# Mutating a nanobody against a bacterial VOC domain-containing protein

The target was a bacterial VOC domain-containing protein: MIHHVQIACPEGAEDRMRAFYTGVLGWHELPKPPLLAARGGCWFAVPGGGELHVGVESDFRAARKAHPAFVVDIDAVGSALIQAGSPVRWADPAEIPGRGRFHTDDPVGNRLEFLEAER

The starting nanobody, numbered sequentially like the target, was: QVQLQESGGGLVQPGGSLRLSCAASGFTIDLSRMSWVRQAPGEGREWVSSIRPYNGFKYYADSVKGRFTIARDNVKNTLYLLMDSLKSDDTAVYYCAKKKASLTRPSTPYYWGQGTQVTVSS

The predicted pose of the binder on its target:
Amino acid sequence: MIHHVQIACPEGAEDRMRAFYTGVLGWHELPKPPLLAARGGCWFAVPGGGELHVGVESDFRAARKAHPAFVVDIDAVGSALIQAGSPVRWADPAEIPGRGRFHTDDPVGNRLEFLEAER
Amino acid sequence: QVQLQESGGGLVQPGGSLRLSCAASGFTIDLSRMSWVRQAPGEGREWVSSIRPYNGFKYYADSVKGRFTIARDNVKNTLYLLMDSLKSDDTAVYYCAKKKASLTRPSTPYYWGQGTQVTVSS
């Protein structure tokens, strides 16, 4: 079981990250402990369990391939992303038969993958 | 109010064909994940096929792949299941299903129709 996934953002990007993960995806922001809150960043509850931690990174560069994957209602999430102007890059249905998935990018270019729960 | 009304079931010989229809109201069919699910007597429900909103990607159970085709008509707001090369194992009540959308719940219940009976017998 994974407790959390850490990703990064540039300094000052936290409100853009909140607008995306809470405003578009509907994930609840978690309080950071006071000593960690002084470092910036933001934490979110992941639907179904676990946490996403966003840390500030002064020389931030988005990874080209490395990304977290989340199990969601991908049709609802995909619709919310399309409505917000985010890319939705559906995978070929033949790659994992019977399990839809797509990739997107968060506001600072972190690649994300969303896949549906098994039937 | 979401309503789903299946029709087109009946008695057919092995190797025959049927087209099932599901008239939808209370929502726009191409904006929802739509599925066909069947239940044989004394069995649990078995997923048959789904079609995704927008991109229209189609998914099939191995047991029906190559024989069944899911389709939708957005003008008539109707879901179809075209069934060819029917076998006795396809005998079941067929249900149209719409998934309840949830941004934060990965698994949600479905709205169901009343079902239509398909019987394949010699």

All structures and outcomes here were computed, so they are plausible predictions that no measurement has verified.

## R52Y/R105K

We began in CDR2, where binder R52 lay against target I74 and W90 and formed salt bridges with D75 and E116. Binder R105, in CDR3, only grazed target D73.

Consider R52Y/R105K, which tended to worsen predicted binding. The mutant could not be placed reliably, perhaps because a rigid ring fitted poorly where flexible arginine had been. The starting design remained the incumbent, our best so far.

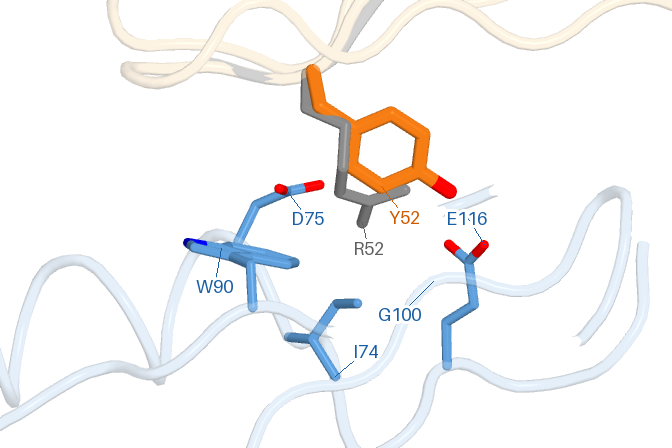
R52Y is overlaid on the earlier pose near target D75, W90 and E116, with the old side chain gray, the new orange and the target blue. Here and below, any dashes link polar atoms that lie close in one sampled model; the discussion ignores those that don't recur across predictions.

## R52E/Y54R/A101S

This mutant reversed the charge of the same arginine. Binder Y54 had no steady contact, and binder A101 brushed target D73 and A76.

Predicted binding went down sharply, and no dependable pose emerged. Glutamate was plausibly repelled by target D75 and E116, although it was not tested alone.

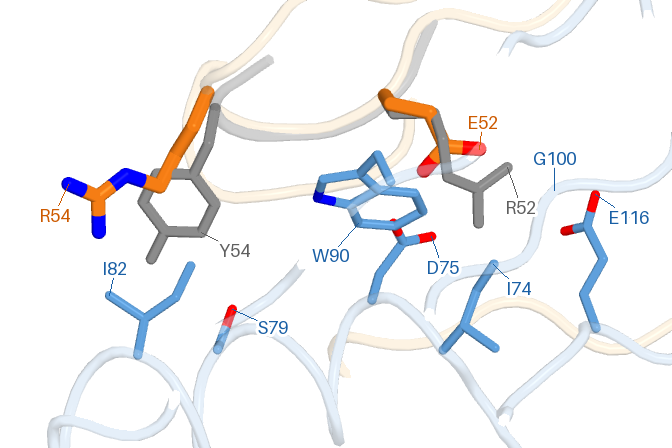
R52E and Y54R are overlaid on the earlier pose near target D75, S79 and E116.

## Y54M/T108P

Here the uninvolved binder Y54 changed along with CDR3's T108, which only skimmed target D73.

In modelled binding, Y54M/T108P had the advantage and became the incumbent. Binder M54 made no steady contact, but P108 rested on target D73. Binder K99 gained packing on target D73 and D75 and a salt bridge to D73, while binder P106 left target V72. Proline may have stiffened CDR3 in a useful shape, though either mutation could have contributed.

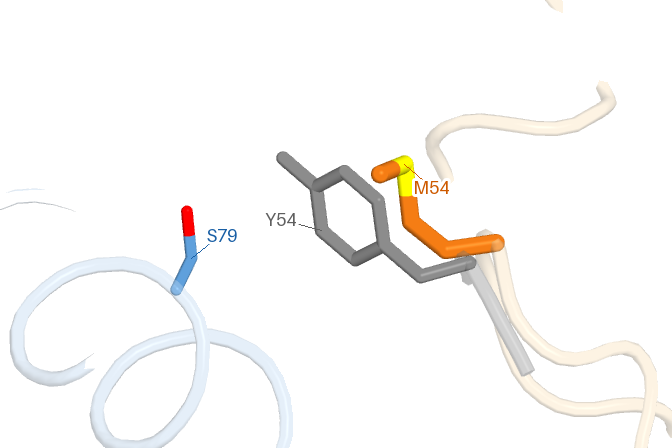
Y54M is shown near target S79.

## K99Q/S102P/S107D

In CDR3, K99 paired with target D73 and D75, binder S102 made a backbone hydrogen bond to target D73, and binder S107 grazed target A117.

This mutant was predicted to perform far worse than the incumbent, and its placement was uncertain. Removing a positive charge and adding a negative one probably suited this acidic patch badly, and proline has no backbone NH to donate.

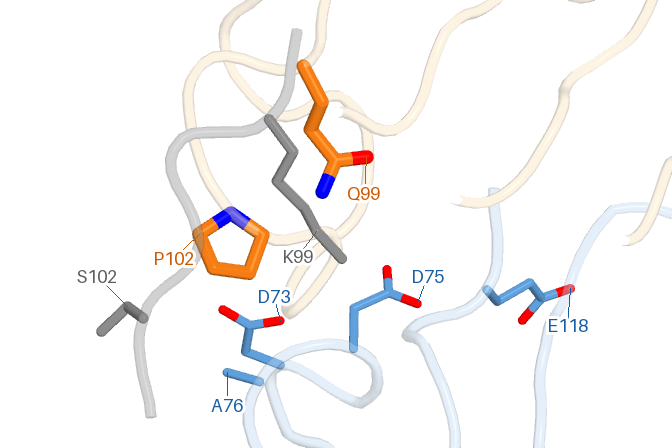
K99Q and S102P appear with target D73, D75 and A76.

## R33Y/R52H

Binder R33, in CDR1, formed a salt bridge with target E116, while binder R52 bridged both target D75 and E116.

R33Y/R52H seemed to hurt computed binding badly, leaving no trustworthy pose. Losing both arginines at once likely deprived those acids of a complementary charge.

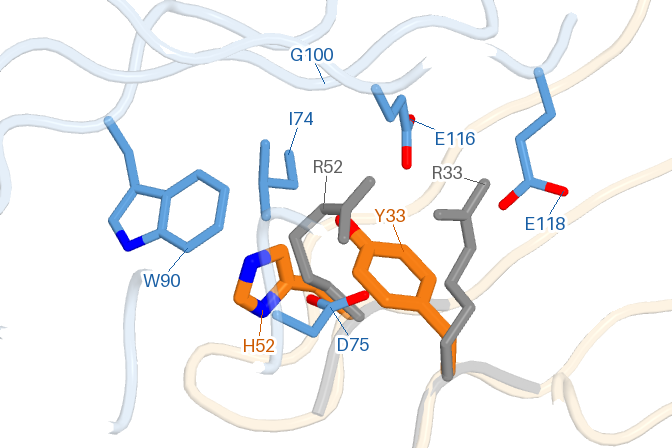
R33Y and R52H are overlaid on the earlier pose near target D75, W90 and E116.

## Y59R/Y110W

Binder Y59, in CDR2, covered target P93, G98 and G100. Binder Y110, in CDR3, had no regular partner.

Per the model, Y59R/Y110W probably left recognition intact, and the incumbent stayed. Binder R59 kept only target G98, and binder W110 made no steady contact. Elsewhere, binder P106 regained target V72, while binder W47, F57 and T104 lost target G98, W90 and G26, respectively. The thinner contacts did not explain the tie.

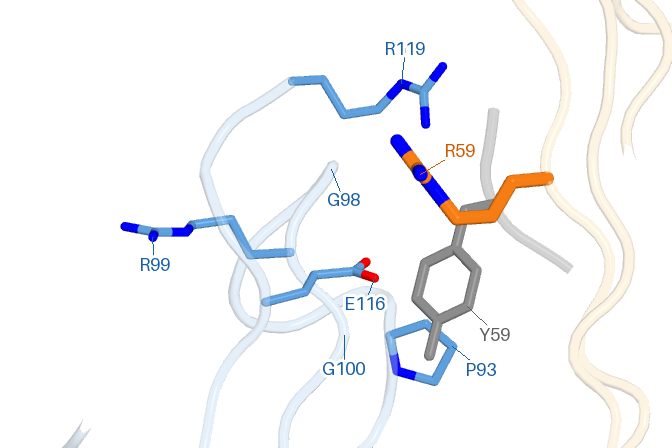
Y59R is shown with target P93, G98 and G100.

## R52G/F57Y/T104M

Binder R52 still held its salt bridges and its packing on target I74, D75 and W90. Binder F57 lay on target W90 and P93, and binder T104 on target G26 and P47.

Consider R52G/F57Y/T104M, which tended to improve predicted binding and became the incumbent. G52 had no steady contact, while Y57 and M104 kept their predecessors' partners. Binder R33, Y59 and L103 gained packing on target D75, R99 and A76, respectively. R33 apparently served the acids without R52, and methionine may have fitted the target loops better, but no mutation was isolated.

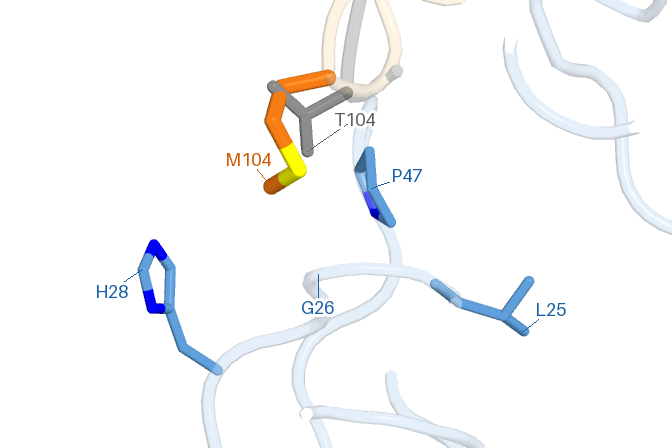
T104M is shown with target L25, G26, H28 and P47.

## T28S/R33S/G52R

Binder R33 now bridged target D75 and E116, close to the like charge of target R119. Binder T28 and G52 had no steady contacts.

With T28S/R33S/G52R, expected binding fell steeply, and the model settled on no pose. Moving the arginine from CDR1 to CDR2 failed in this combination, for reasons the contacts did not reveal.

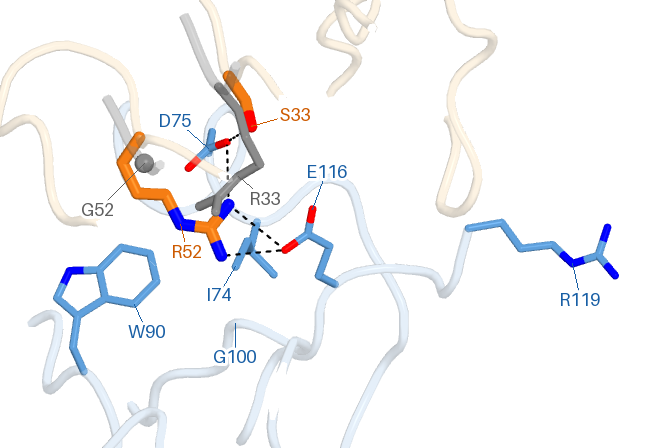
R33S and G52R appear with target D75, E116 and R119.

## R33I/P108Y

This mutant replaced the bridging R33 together with binder P108, which rested on target D73.

In computed binding, the advantage went to the incumbent by a wide margin. The mutant had no reliable placement. With glycine at binder position 52, isoleucine probably left the acids short of a partner, and tyrosine may have disturbed CDR3.

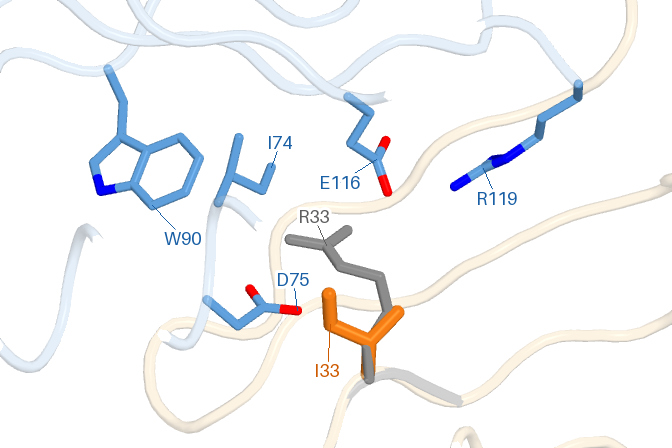
R33I is overlaid on the earlier pose near target D75 and E116.

## Y59Q/P106F

Binder Y59 spread over target P93, G98, R99 and G100, while CDR3's P106 nestled against target P47, G48 and V71.

Y59Q/P106F was predicted to perform much worse than the incumbent, with no convincing pose. Phenylalanine may have been too bulky for proline's place, and glutamine gave up a flat packing surface.

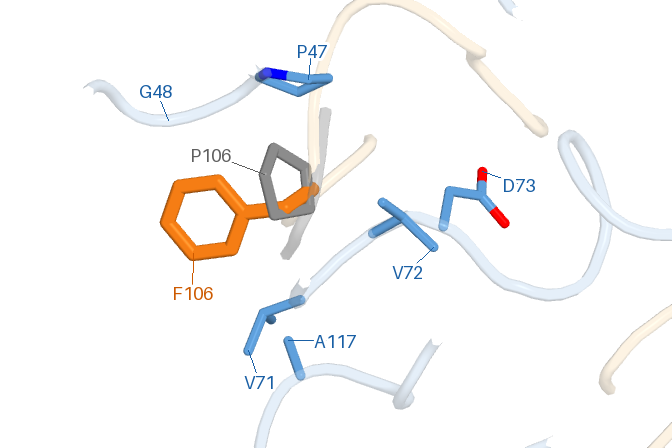
P106F is shown with target P47, G48 and V71.

## S102E/P106N

The same proline changed alongside binder S102, the backbone hydrogen-bond partner of target D73.

S102E/P106N seemed to hurt modelled binding severely, and the complex was poorly defined. Glutamate would have brought a negative charge near target D73, while asparagine lacked proline's rigid, nonpolar ring. Either could have been responsible.

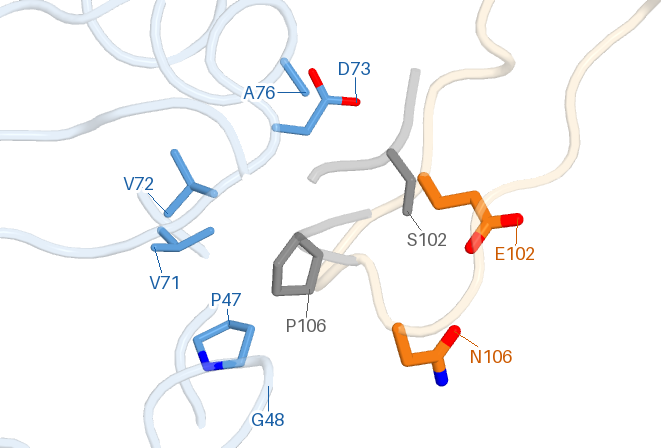
S102E and P106N are overlaid on the earlier pose near target P47, V71 and D73.

## S50K/Y59W

In CDR2, S50 lightly touched target R119, and binder Y59 covered target P93 and G98 through G100.

Per the model, S50K/Y59W probably impaired recognition. Binder K50 sat near the positive target R119, and binder W59 retained only target G98. Binder W47, M54 and N55 also lost contacts, though P106 gained target V72. Repulsion and a poorly fitting ring were both plausible causes.

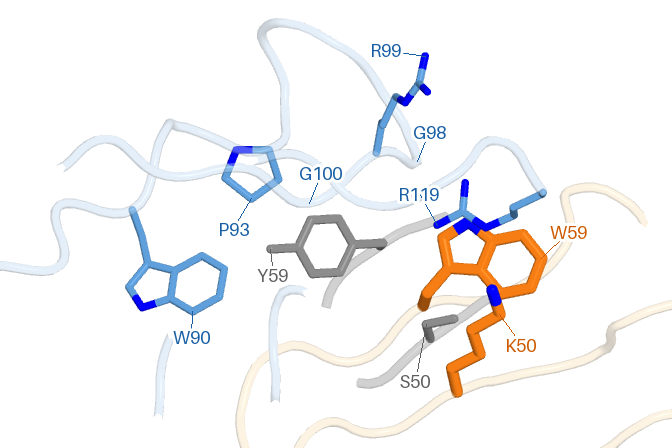
S50K and Y59W appear with target P93, G98 and R119.

## R33Q/L103V/P106K

Binder L103 packed against target L25, A76 and V77, all in helices. It changed with the salt-bridging R33 and with P106, which lay on target P47, G48 and V71.

Consider R33Q/L103V/P106K, which tended to worsen predicted binding greatly. No credible pose remained. The lost arginine, a shorter hydrophobic side chain and a charge on a nonpolar patch could each have contributed.

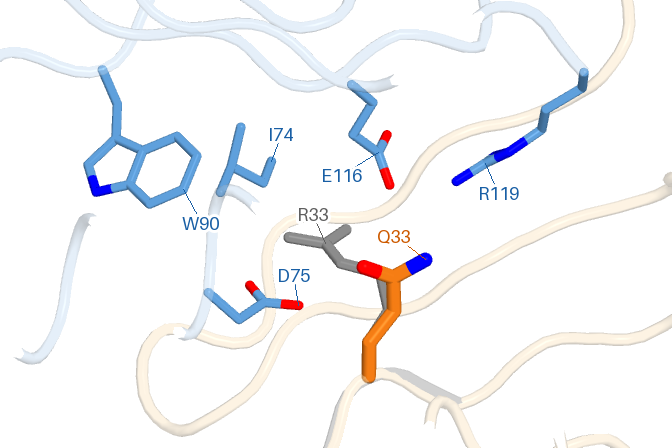
R33Q is overlaid on the earlier pose near target D75 and E116.

## R33M/P53R/P106M

Binder R33 and P106, with the same partners, now changed alongside CDR2's P53, which leaned on target D75.

Computed binding dropped heavily, and placement was again unreliable. Arginine at binder position 53 apparently did not substitute for R33 here, and removing two prolines may have loosened both loops.

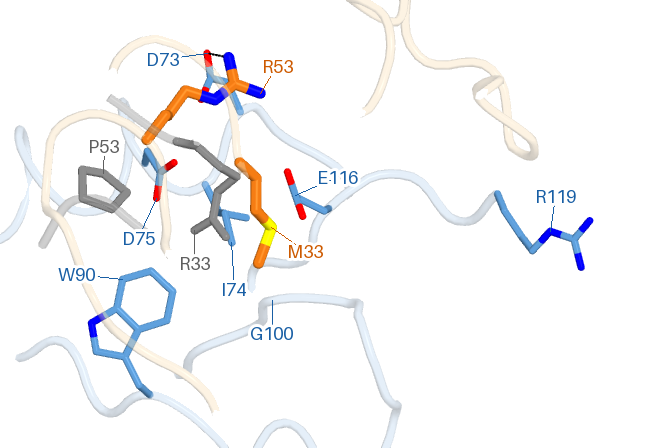
R33M and P53R appear with target D73, D75 and E116.

## Y57M/P106L

Binder Y57 lay against target W90 and P93, and binder P106 against target P47, G48 and V71.

The incumbent had a large advantage in predicted binding. Binder M57 kept both partners, but L106 retained only target G48. Binder M54, N55 and M104 lost target G78, W90 and G26, respectively. This pattern suggested, without proving, that losing proline was the costlier change.

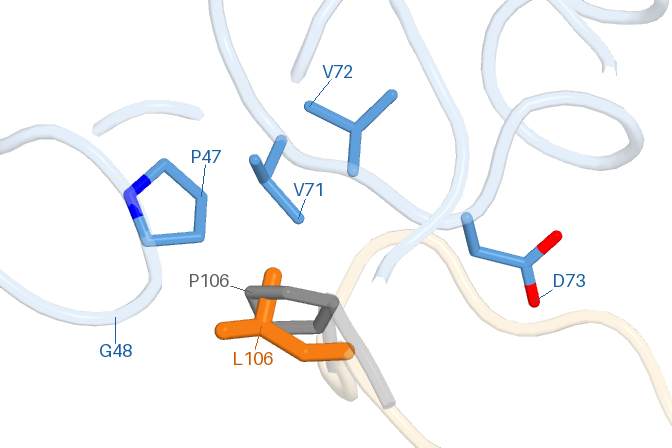
P106L is shown with target P47, G48 and V71.

## D30A/R33S/G52R

Binder D30, in CDR1, had no steady target contact, nor did G52. Binder R33 still bridged target D75 and E116.

This mutant was predicted to perform better than the incumbent, and replaced it. Binder R52 took over both salt bridges and packed on target I74 and W90, although near target R119. Binder S33 just grazed target D75, and binder M54 and N55 lost contacts.

The same arginine move had fared far worse with T28S, so the difference lay in adding D30A or keeping T28. Removing a negative charge may have helped near an acidic surface, but direct contacts did not explain it.

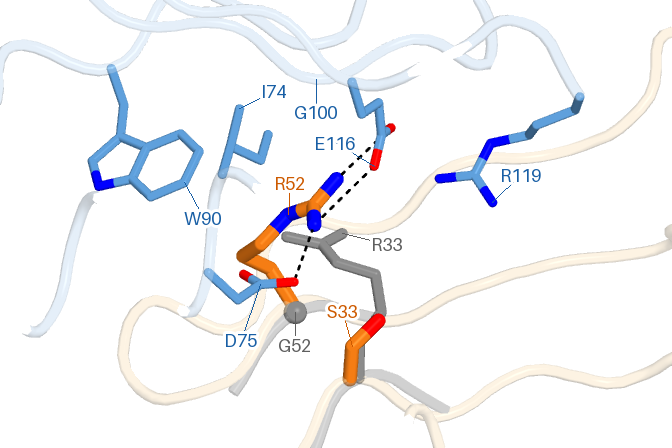
R33S and G52R appear with target I74, D75, W90 and E116.

## R52L/S107V

The restored binder R52, partner of target D75 and E116, changed with binder S107, which skimmed target A117.

R52L/S107V seemed to hurt expected binding. Binder L52 packed on target W90 and G100 without salt bridges, and binder V107 remained marginal. Binder K99 gained a salt bridge to target E116, and binder S33 a backbone hydrogen bond to target D75, but binder P53 and K99 lost packing. With R33 already gone, this rearrangement probably could not replace the arginine.

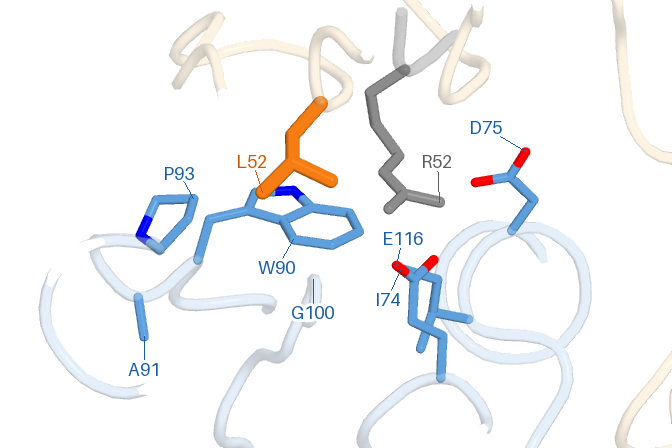
R52L is shown with target D75, W90, G100 and E116.

## S102R/Y110D

Binder S102 made its backbone hydrogen bond to target D73, while binder Y110 had no lasting contact.

Per the model, S102R/Y110D probably impaired recognition severely, leaving no clear pose. Despite its complementary charge, arginine may have been too large here, or aspartate may have unsettled CDR3.

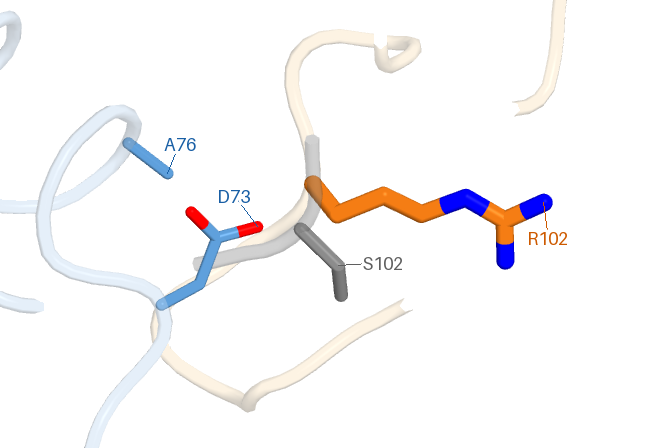
S102R is shown with target D73 and A76.

## D30A/R33S/Y54M/F57Y/T104M/T108P

The best design overall came from the D30A/R33S/G52R mutant and carried these six changes from the start: QVQLQESGGGLVQPGGSLRLSCAASGFTIALSSMSWVRQAPGEGREWVSSIRPMNGYKYYADSVKGRFTIARDNVKNTLYLLMDSLKSDDTAVYYCAKKKASLMRPSPPYYWGQGTQVTVSS

Its predicted binding was far better than the starting design's, with moderate confidence in the modelled interface.

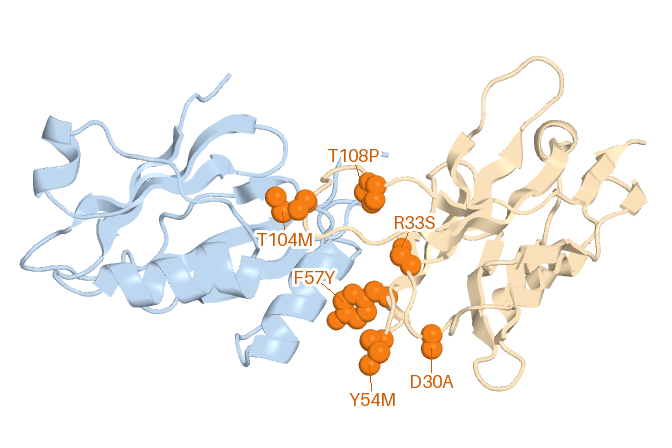
The final complex shows the target in pale blue, the binder in pale orange and the side chains changed from the start as orange spheres.

## What the target wanted from a binder

The predictions favored positive side chains facing the target's acids: binder K99 at target D73 and D75, and an arginine at binder position 33 or 52 for target D75 and E116. One arginine could suffice, although R52 without R33 succeeded only with A30 and T28.

Around those charges, they favored aromatic binder residues at 57 and 59 over target W90, P93 and the G98 loop, although arginine at 59 was tolerated in one mutant. In CDR3, the preferred design set hydrophobic L103 on target L25 and V77, binder M104 on target G26 and P47, and binder P106 on target P47, G48 and V71. Compact binder S102 and P108 met target D73.

The predictions argued against removing both arginines, putting acids near the target's acids, or placing lysine at binder position 50 beside target R119. Every mutant replacing binder S102 or P106 also fared far worse. Because mutations always came in groups, these preferences for individual residues remained inferences.